# Side-chain changes in a nanobody against an archaeal DUF192 protein

The target was a DUF192 domain-containing protein from Archaea, and the sequence used may cover just one domain of it.

Target sequence: MLNFIRKRLKYSSGIVEIGDIKLKAIIADSFIKKAIGLMYRDEISEDECMLFTFSHPSMLGIWMKGMKFPIDILWLDSSKRIVTLMESLPPCRSVFCKTYYPERESMYVVELRSGFIKKNTVTKLTKIKIEEPKKRR

The binder was a 117-residue nanobody (VHH).

Starting sequence: QVQLQESGGGLVQPGGSLRLSCAASGSDISRYAVGWYRQAPGKQREPVAISLLFGITEYAEPVKGRFTISRDNAQNKVYLQMNSLKPEDTAVYYCWLWDYVYGGESWGQGTQVTVSS

Co-folded model of the target and the binder:
Amino acid sequence: MLNFIRKRLKYSSGIVEIGDIKLKAIIADSFIKKAIGLMYRDEISEDECMLFTFSHPSMLGIWMKGMKFPIDILWLDSSKRIVTLMESLPPCRSVFCKTYYPERESMYVVELRSGFIKKNTVTKLTKIKIEEPKKRR
Amino acid sequence: QVQLQESGGGLVQPGGSLRLSCAASGSDISRYAVGWYRQAPGKQREPVAISLLFGITEYAEPVKGRFTISRDNAQNKVYLQMNSLKPEDTAVYYCWLWDYVYGGESWGQGTQVTVSS
């Protein structure tokens, strides 16, 4: 059931710029997409990220349940400023998994290939731009 | 905010059974992972059982085959059927939800289970 659902999901694509680096963003903007996250993948490339978008600020918890590889995470506020960044969060295959929280309310989460933050010297002052596709509904 | 209230705890003899219930209010549990933790005196809170989306359930090794988690999304309730209870199952049992949409945990106040010979 889970594999079937994952393969039928259609993700919008966008662009996330982190400093001077442009990444193709796979957008998780629905309940099912957020619940699945990156669980169906064996890896994520250096030129991709997953972008989680929300309708209002909240203390957005993230867990590594069912992941197959480590990731770097950025939490962004409504003005797309970096609130919290964490490097190399390990996959969790245990019954229960730690929940990671930002330092304050956030409205976006960017999940990146592990090592991205260190390689590109990403800090809380790094500028982020997000270009989402327009919706026609 | 979702709020959680456990019930069904009590005193039971070894080998007996109990069914714990957790009533949720303030949100629809169909969008949550749901589960049970327990905390024995002097020990850290530990996981017992979890029900993920899409019918996936997982159990801590000491309870496999004896405990069954279930949920009733229509009634907004979570259950833990505990069979073949042992003295080492004595603990406060906590209902737990994990919000898939916004991330984060919600906890109940706990219900005491005592298994005494």

The site on the target combined helical residues (Leu2, Ile5, Phe31, Ile32, Lys34, Ala35), a strand residue (Phe54) and loops that included Tyr40, Ser58 to Trp63, Lys65, Val95, Phe96, Thr99 and Tyr101. Much of this surface was aromatic or aliphatic.

All structures here were modeled, so every effect on binding is a prediction, not a measurement. Numbering runs sequentially along each chain and follows no antibody scheme. Each trial was made on the best design up to that point, called the working design.

## Trial 1: Y100F

The binder's Tyr100, in CDR3, lay against the target's Phe31, Ala35 and Trp63. Carrying Y100F, the binder was predicted to be much weaker than the starting design, which stayed in place.

The model could not position the variant reliably. Phenylalanine lacks only the hydroxyl, so that group may have mattered in this setting, although no hydrogen bond to the target explained why.

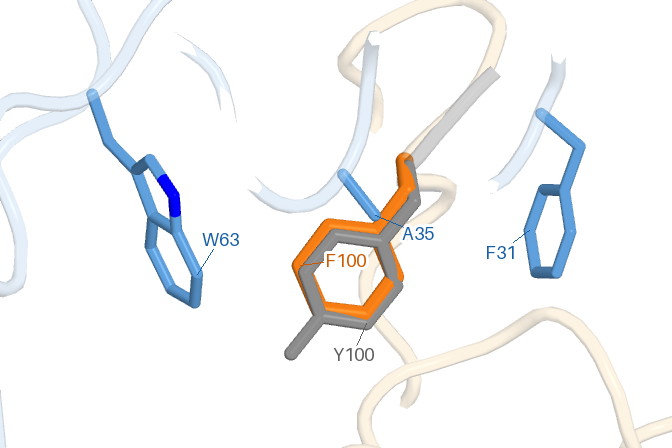
Y100F beside the target's Phe31, Ala35 and Trp63, with the old side chain gray, the new one orange and target residues blue. Each close-up shows one of several predicted models, with close polar atoms joined by dashes; the description keeps to bonds found in a majority of the models.

## Trial 2: G103M

The binder's Gly103, also in CDR3, only grazed the target's Met59 and Gly61. Taken alone, G103M was expected to bind far less tightly than the working design, and it was dropped.

No trustworthy complex emerged. Glycine fits tight spaces and allows unusual backbone angles, so methionine may have crowded the target loop or distorted CDR3.

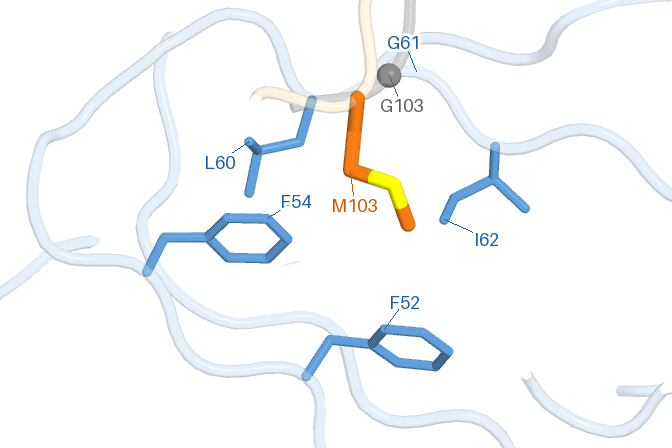
G103M with the target's Phe52, Phe54, Leu60, Gly61 and Ile62.

## Trial 3: S30A/R31E

In the binder's CDR1, Ser30 brushed the target's Phe31 and Arg31 rested against it. The S30A/R31E variant bound less tightly than the working design in the prediction, so neither change was kept.

Its placement was too uncertain to read contacts from. The pair removed a hydroxyl and reversed a charge at once, and the loss could not be assigned to either.

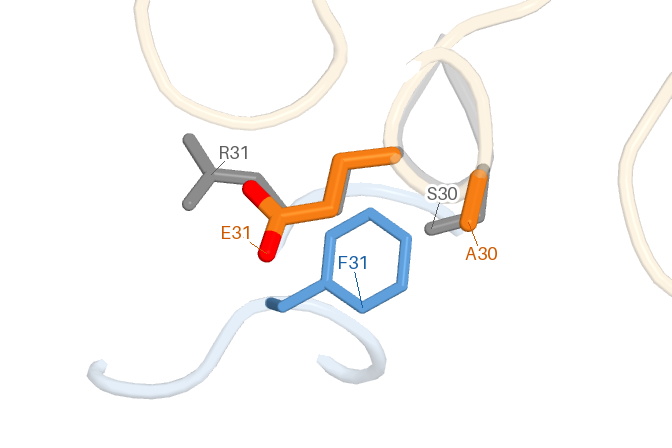
S30A/R31E near the target's Phe31.

## Trial 4: Y102F

The binder's Tyr102, in CDR3, contacted the target's Phe54, His56 and Leu60 and hydrogen-bonded to Ser55 and His56. It also made a backbone-to-backbone hydrogen bond with the target's Gly61. With Y102F, modeled binding was about the same, and the working design kept its tyrosine.

Phenylalanine preserved the packing and the backbone bond but lost the bonds to Ser55 and His56. Those apparently added little, perhaps because water could satisfy the same groups.

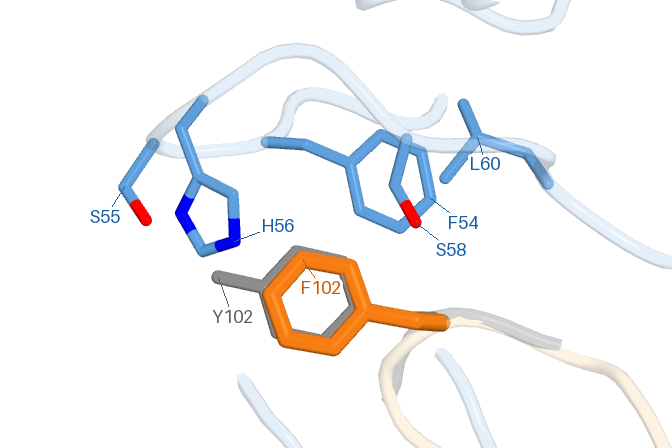
Y102F with the target's Phe54, Ser55, His56, Ser58 and Leu60.

## Trial 5: R31E/W98R

The binder's Arg31 leaned on the target's Phe31, while Trp98 in CDR3 lay against the target's Trp63 and hydrogen-bonded to Thr99. Taken together, R31E/W98R gave tighter predicted binding, and this became the working design.

Glu31 still touched Phe31. Arg98 kept both of tryptophan's contacts and added a hydrogen bond to the backbone of the target's Gly61. Nearby, the binder's Val101 gained the target's Lys34 and Phe54, and its Gly103 backbone bonded to the target's Tyr101, though Tyr102 lost its packing against His56.

Arginine's flat guanidinium group can lie against an aromatic ring while donating hydrogen bonds, which plausibly suited this spot. Neither change was tested alone, however, so the gain belonged to the pair.

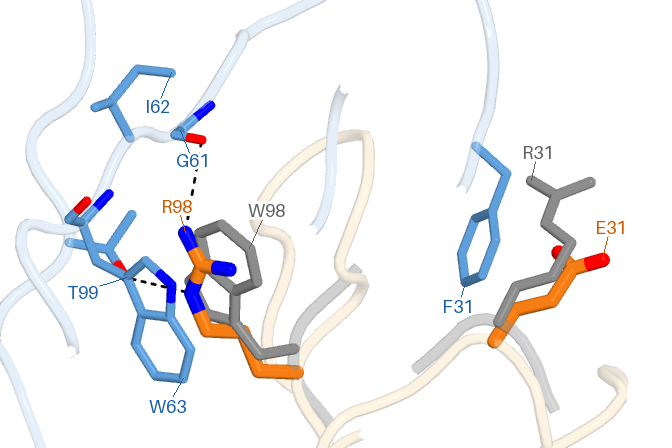
R31E/W98R with the target's Phe31, Gly61, Ile62, Trp63 and Thr99.

## Trial 6: F54I

The binder's Phe54, in CDR2, nestled among the target's Leu2, Ile5 and Ile32. The F54I variant was computed to bind much less tightly than the working design and was discarded.

Ile54 made no lasting contact with the target. The binder's Leu53 picked up Ile32 and its Ile56 picked up Met1, while Val101 lost Lys34. Being hydrophobic was evidently not enough: the shorter, branched side chain probably could not span the patch as the ring had.

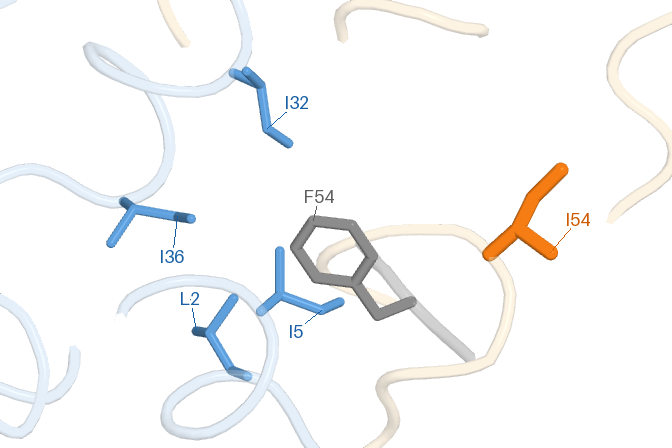
F54I with the target's Leu2, Ile5, Ile32 and Ile36.

## Trial 7: A33E/V101I

The binder's Ala33, in CDR1, just reached the target's Trp63, and Val101 sat among the target's Phe31, Lys34 and Phe54. Carrying A33E/V101I, the binder was predicted to be far weaker, so the working design stood.

The variant had no dependable binding geometry. A carboxylate beside Trp63 could have been costly to bury, or the extra carbon at 101 could have overfilled a snug space. This trial could not separate the two.

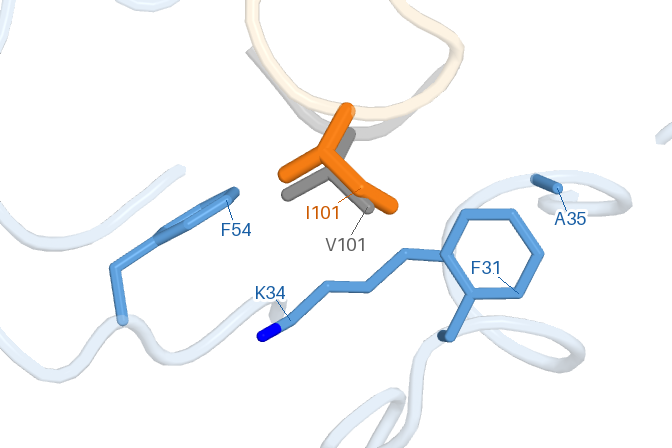
V101I with the target's Phe31, Lys34, Ala35 and Phe54.

## Trial 8: I56E

The binder's Ile56, in CDR2, rested on the target's Leu2. Taken alone, I56E was expected to bind more tightly than the working design, and it was carried forward alongside R31E/W98R.

Glu56 made only glancing contact with the target's Leu2 and Tyr40, which did not account for the gain. Possibly this was a partly exposed position, where a polar side chain was more comfortable than a greasy one.

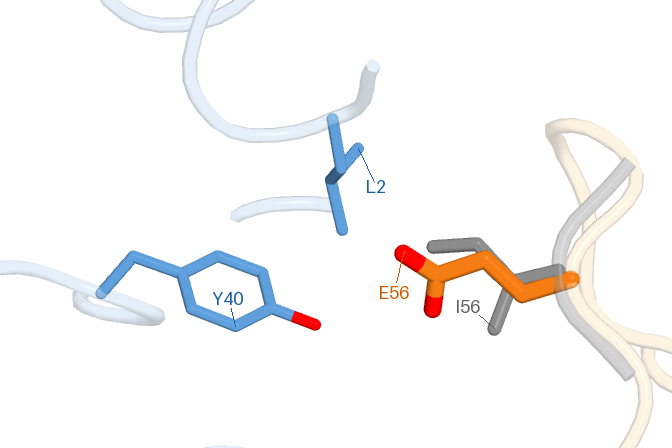
I56E with the target's Leu2 and Tyr40.

## Trial 9: Y102M

The binder's Tyr102 now touched the target's Phe54, Ser58 and Leu60 and retained its backbone bond to Gly61. The Y102M variant bound about as tightly as the working design in the model and was not adopted.

Methionine kept everything but the Ser58 contact. Elsewhere, the binder's Phe54 lost a contact it had been making with the target's Ile36. Together with Y102F, this suggested that position 102 supplied hydrophobic bulk and a backbone bond, with no need for a ring.

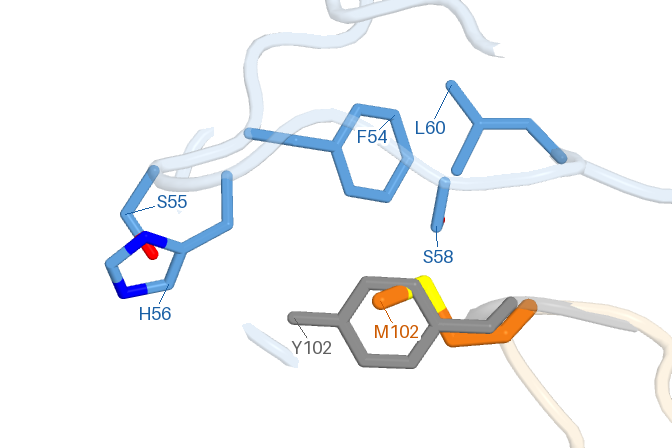
Y102M with the target's Phe54, Ser55, His56, Ser58 and Leu60.

## Trial 10: R98K

In the working design, the binder's Arg98 lay against the target's Trp63 and hydrogen-bonded to Thr99, though its Gly61 bond no longer appeared. With R98K, predicted binding was much weaker, and arginine stayed.

Lysine kept both contacts, so their mere presence did not explain the result. The binder's Ile50 gained Trp63, while its Phe54 lost Ile36 and its Tyr100 lost Phe31. Positive charge alone seemed insufficient. Tryptophan and arginine both offer a flat surface, which lysine lacks.

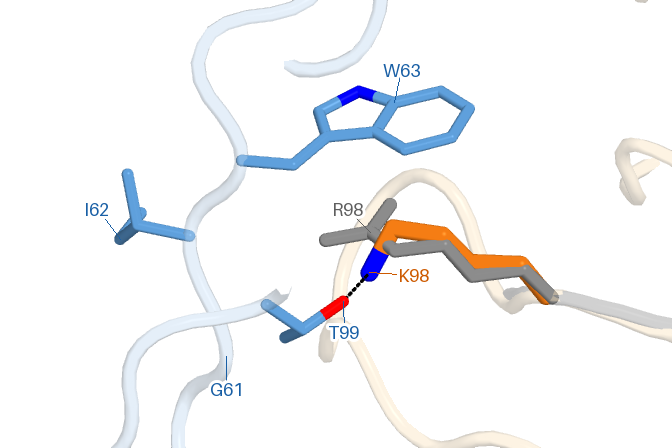
R98K with the target's Gly61, Ile62, Trp63 and Thr99.

## Trial 11: R98I

This change again replaced the binder's Arg98, the partner of the target's Trp63 and Thr99. On its own, R98I was expected to bind far less tightly than the working design and was set aside.

The model found no convincing placement. Isoleucine has neither a flat face nor a side-chain hydrogen-bond donor, which fitted the idea that this position favored both.

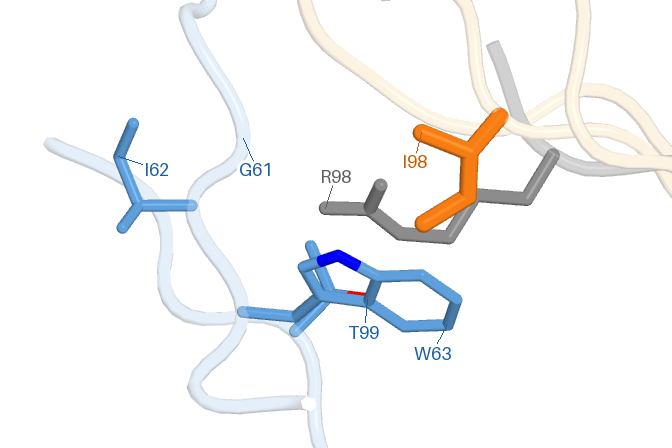
R98I with the target's Gly61, Ile62, Trp63 and Thr99.

## Trial 12: Y100F

Y100F was tried again, now on top of R31E/I56E/W98R. Here the binder's Tyr100 contacted the target's Phe31 and Ala35, but no longer Trp63. This time the variant was computed to bind more tightly, and it became the working design.

Phe100 kept both contacts. The binder's Leu52 gained Trp63 and its Glu56 formed a hydrogen bond to Tyr40, while its Phe54 lost Ile36.

The same change had cost a great deal in trial 1. The intervening changes may have shifted the ring into surroundings where the hydroxyl was a burden. A substitution's predicted effect could thus reverse as the rest of the binder changed.

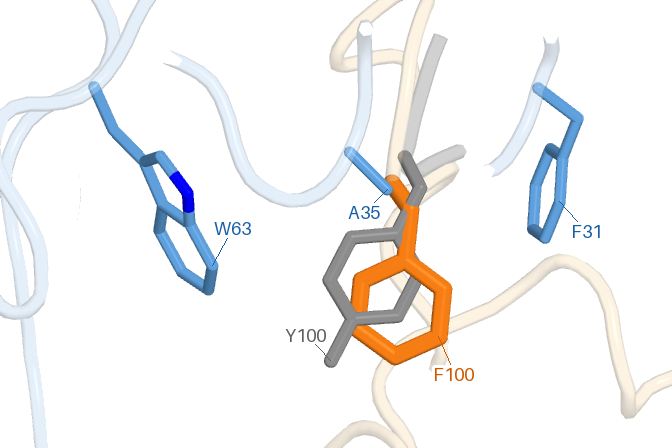
Y100F with the target's Phe31, Ala35 and Trp63.

## Trial 13: D99N

The binder's Asp99, in CDR3, had no persistent contact with the target. Carrying D99N, the binder was predicted to be about as strong as the working design, which kept its aspartate.

Asn99 skimmed the target's Phe31. The backbone bond to the target's Tyr101 moved from the binder's Gly103 to Gly104, while Leu52 lost Trp63 and Leu53 lost Phe31. The charge at 99 apparently mattered little.

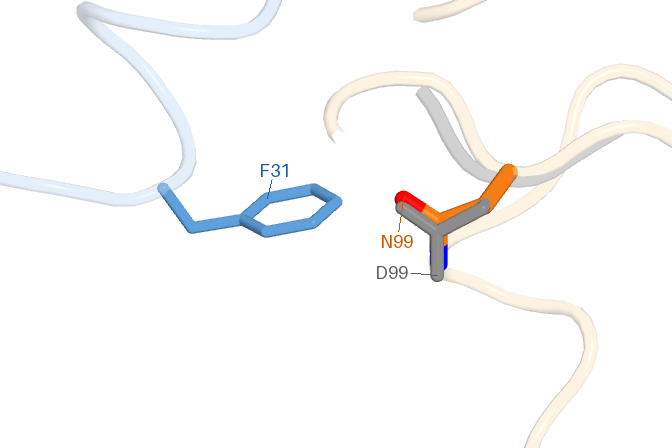
D99N near the target's Phe31.

## Trial 14: V101M

The binder's Val101 was tucked against the target's Phe31, Lys34 and Phe54. Taken alone, V101M was expected to bind much less tightly than the working design, so valine remained.

Met101 kept Phe31 and Lys34 but lost the target's Phe54, and a new contact between the binder's Trp96 and the target's Trp63 did not compensate. Compact valine probably fitted between helix and strand better than a long, flexible chain. The A33E/V101I result was consistent with that, though it did not isolate the position.

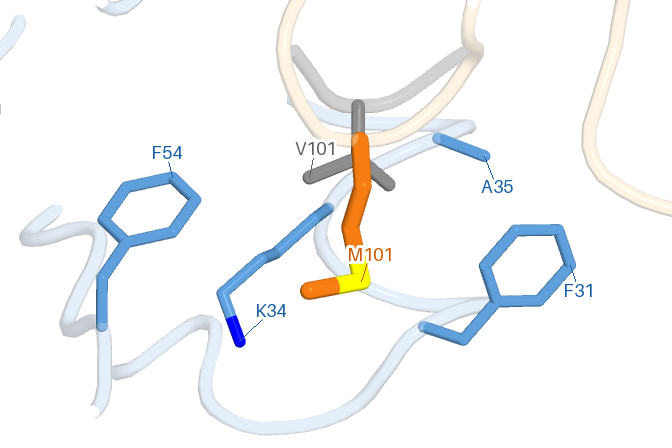
V101M with the target's Phe31, Lys34, Ala35 and Phe54.

## Trial 15: G104D

The binder's Gly104, in CDR3, made only slight contact with the target's Tyr101. The G104D variant bound about as tightly as the working design in the prediction and was not kept.

Asp104 touched Tyr101 just as lightly. Its side chain probably faced solvent, where it neither helped nor interfered.

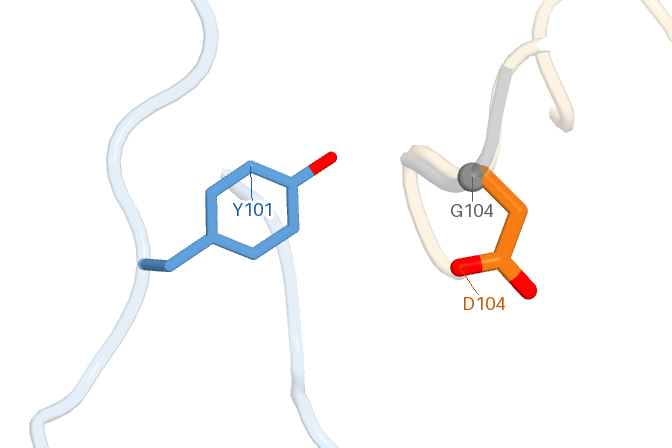
G104D near the target's Tyr101.

## The best design

The best design came from trial 12 and carried R31E/I56E/W98R/Y100F. It was predicted to bind far better than the start, with a confidently modeled interface.

Final sequence: QVQLQESGGGLVQPGGSLRLSCAASGSDISEYAVGWYRQAPGKQREPVAISLLFGETEYAEPVKGRFTISRDNAQNKVYLQMNSLKPEDTAVYYCWLRDFVYGGESWGQGTQVTVSS

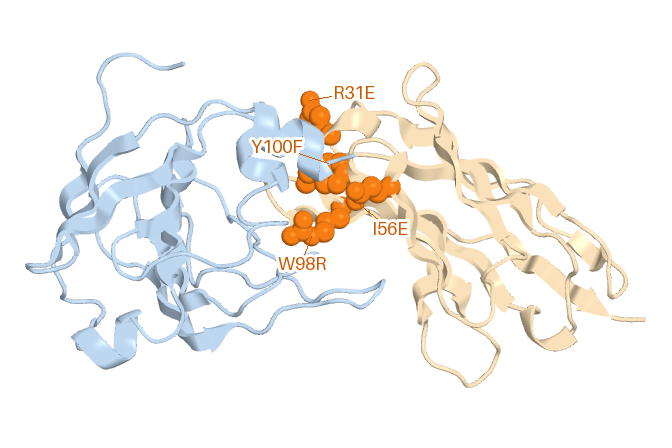
The whole final complex, with the target pale blue, the binder pale orange and side chains that differ from the start as orange spheres.

## What this target wants from a binder

The predictions favored a CDR3 fitted closely to the target's hydrophobic surface. Binder position 98 did best with a flat hydrogen-bond donor against Trp63 and Thr99, namely arginine, which arrived together with Glu31. Position 100 held an aromatic ring on Phe31 and Ala35, with phenylalanine preferred only after the other changes. Position 101 favored valine. Position 102 accepted tyrosine, phenylalanine or methionine, each keeping the backbone bond to the target's Gly61.

In CDR2, the models favored phenylalanine at 54 against the target's Leu2, Ile5 and Ile32, and glutamate at 56 near Tyr40. The binder's Glu58 salt bridge to Lys65 and its Tyr37 and Pro47 contacts with Phe96 were present in both the starting and final designs but went untested. Binder positions 99 and 104 tolerated the polar replacements tried.

The predictions argued against isoleucine at binder position 54, lysine or isoleucine at 98, methionine at 101 or 103, and the pairs S30A/R31E and A33E/V101I. In the closely packed positions, matching charge or hydrophobicity was often not enough, and shape appeared to matter as well.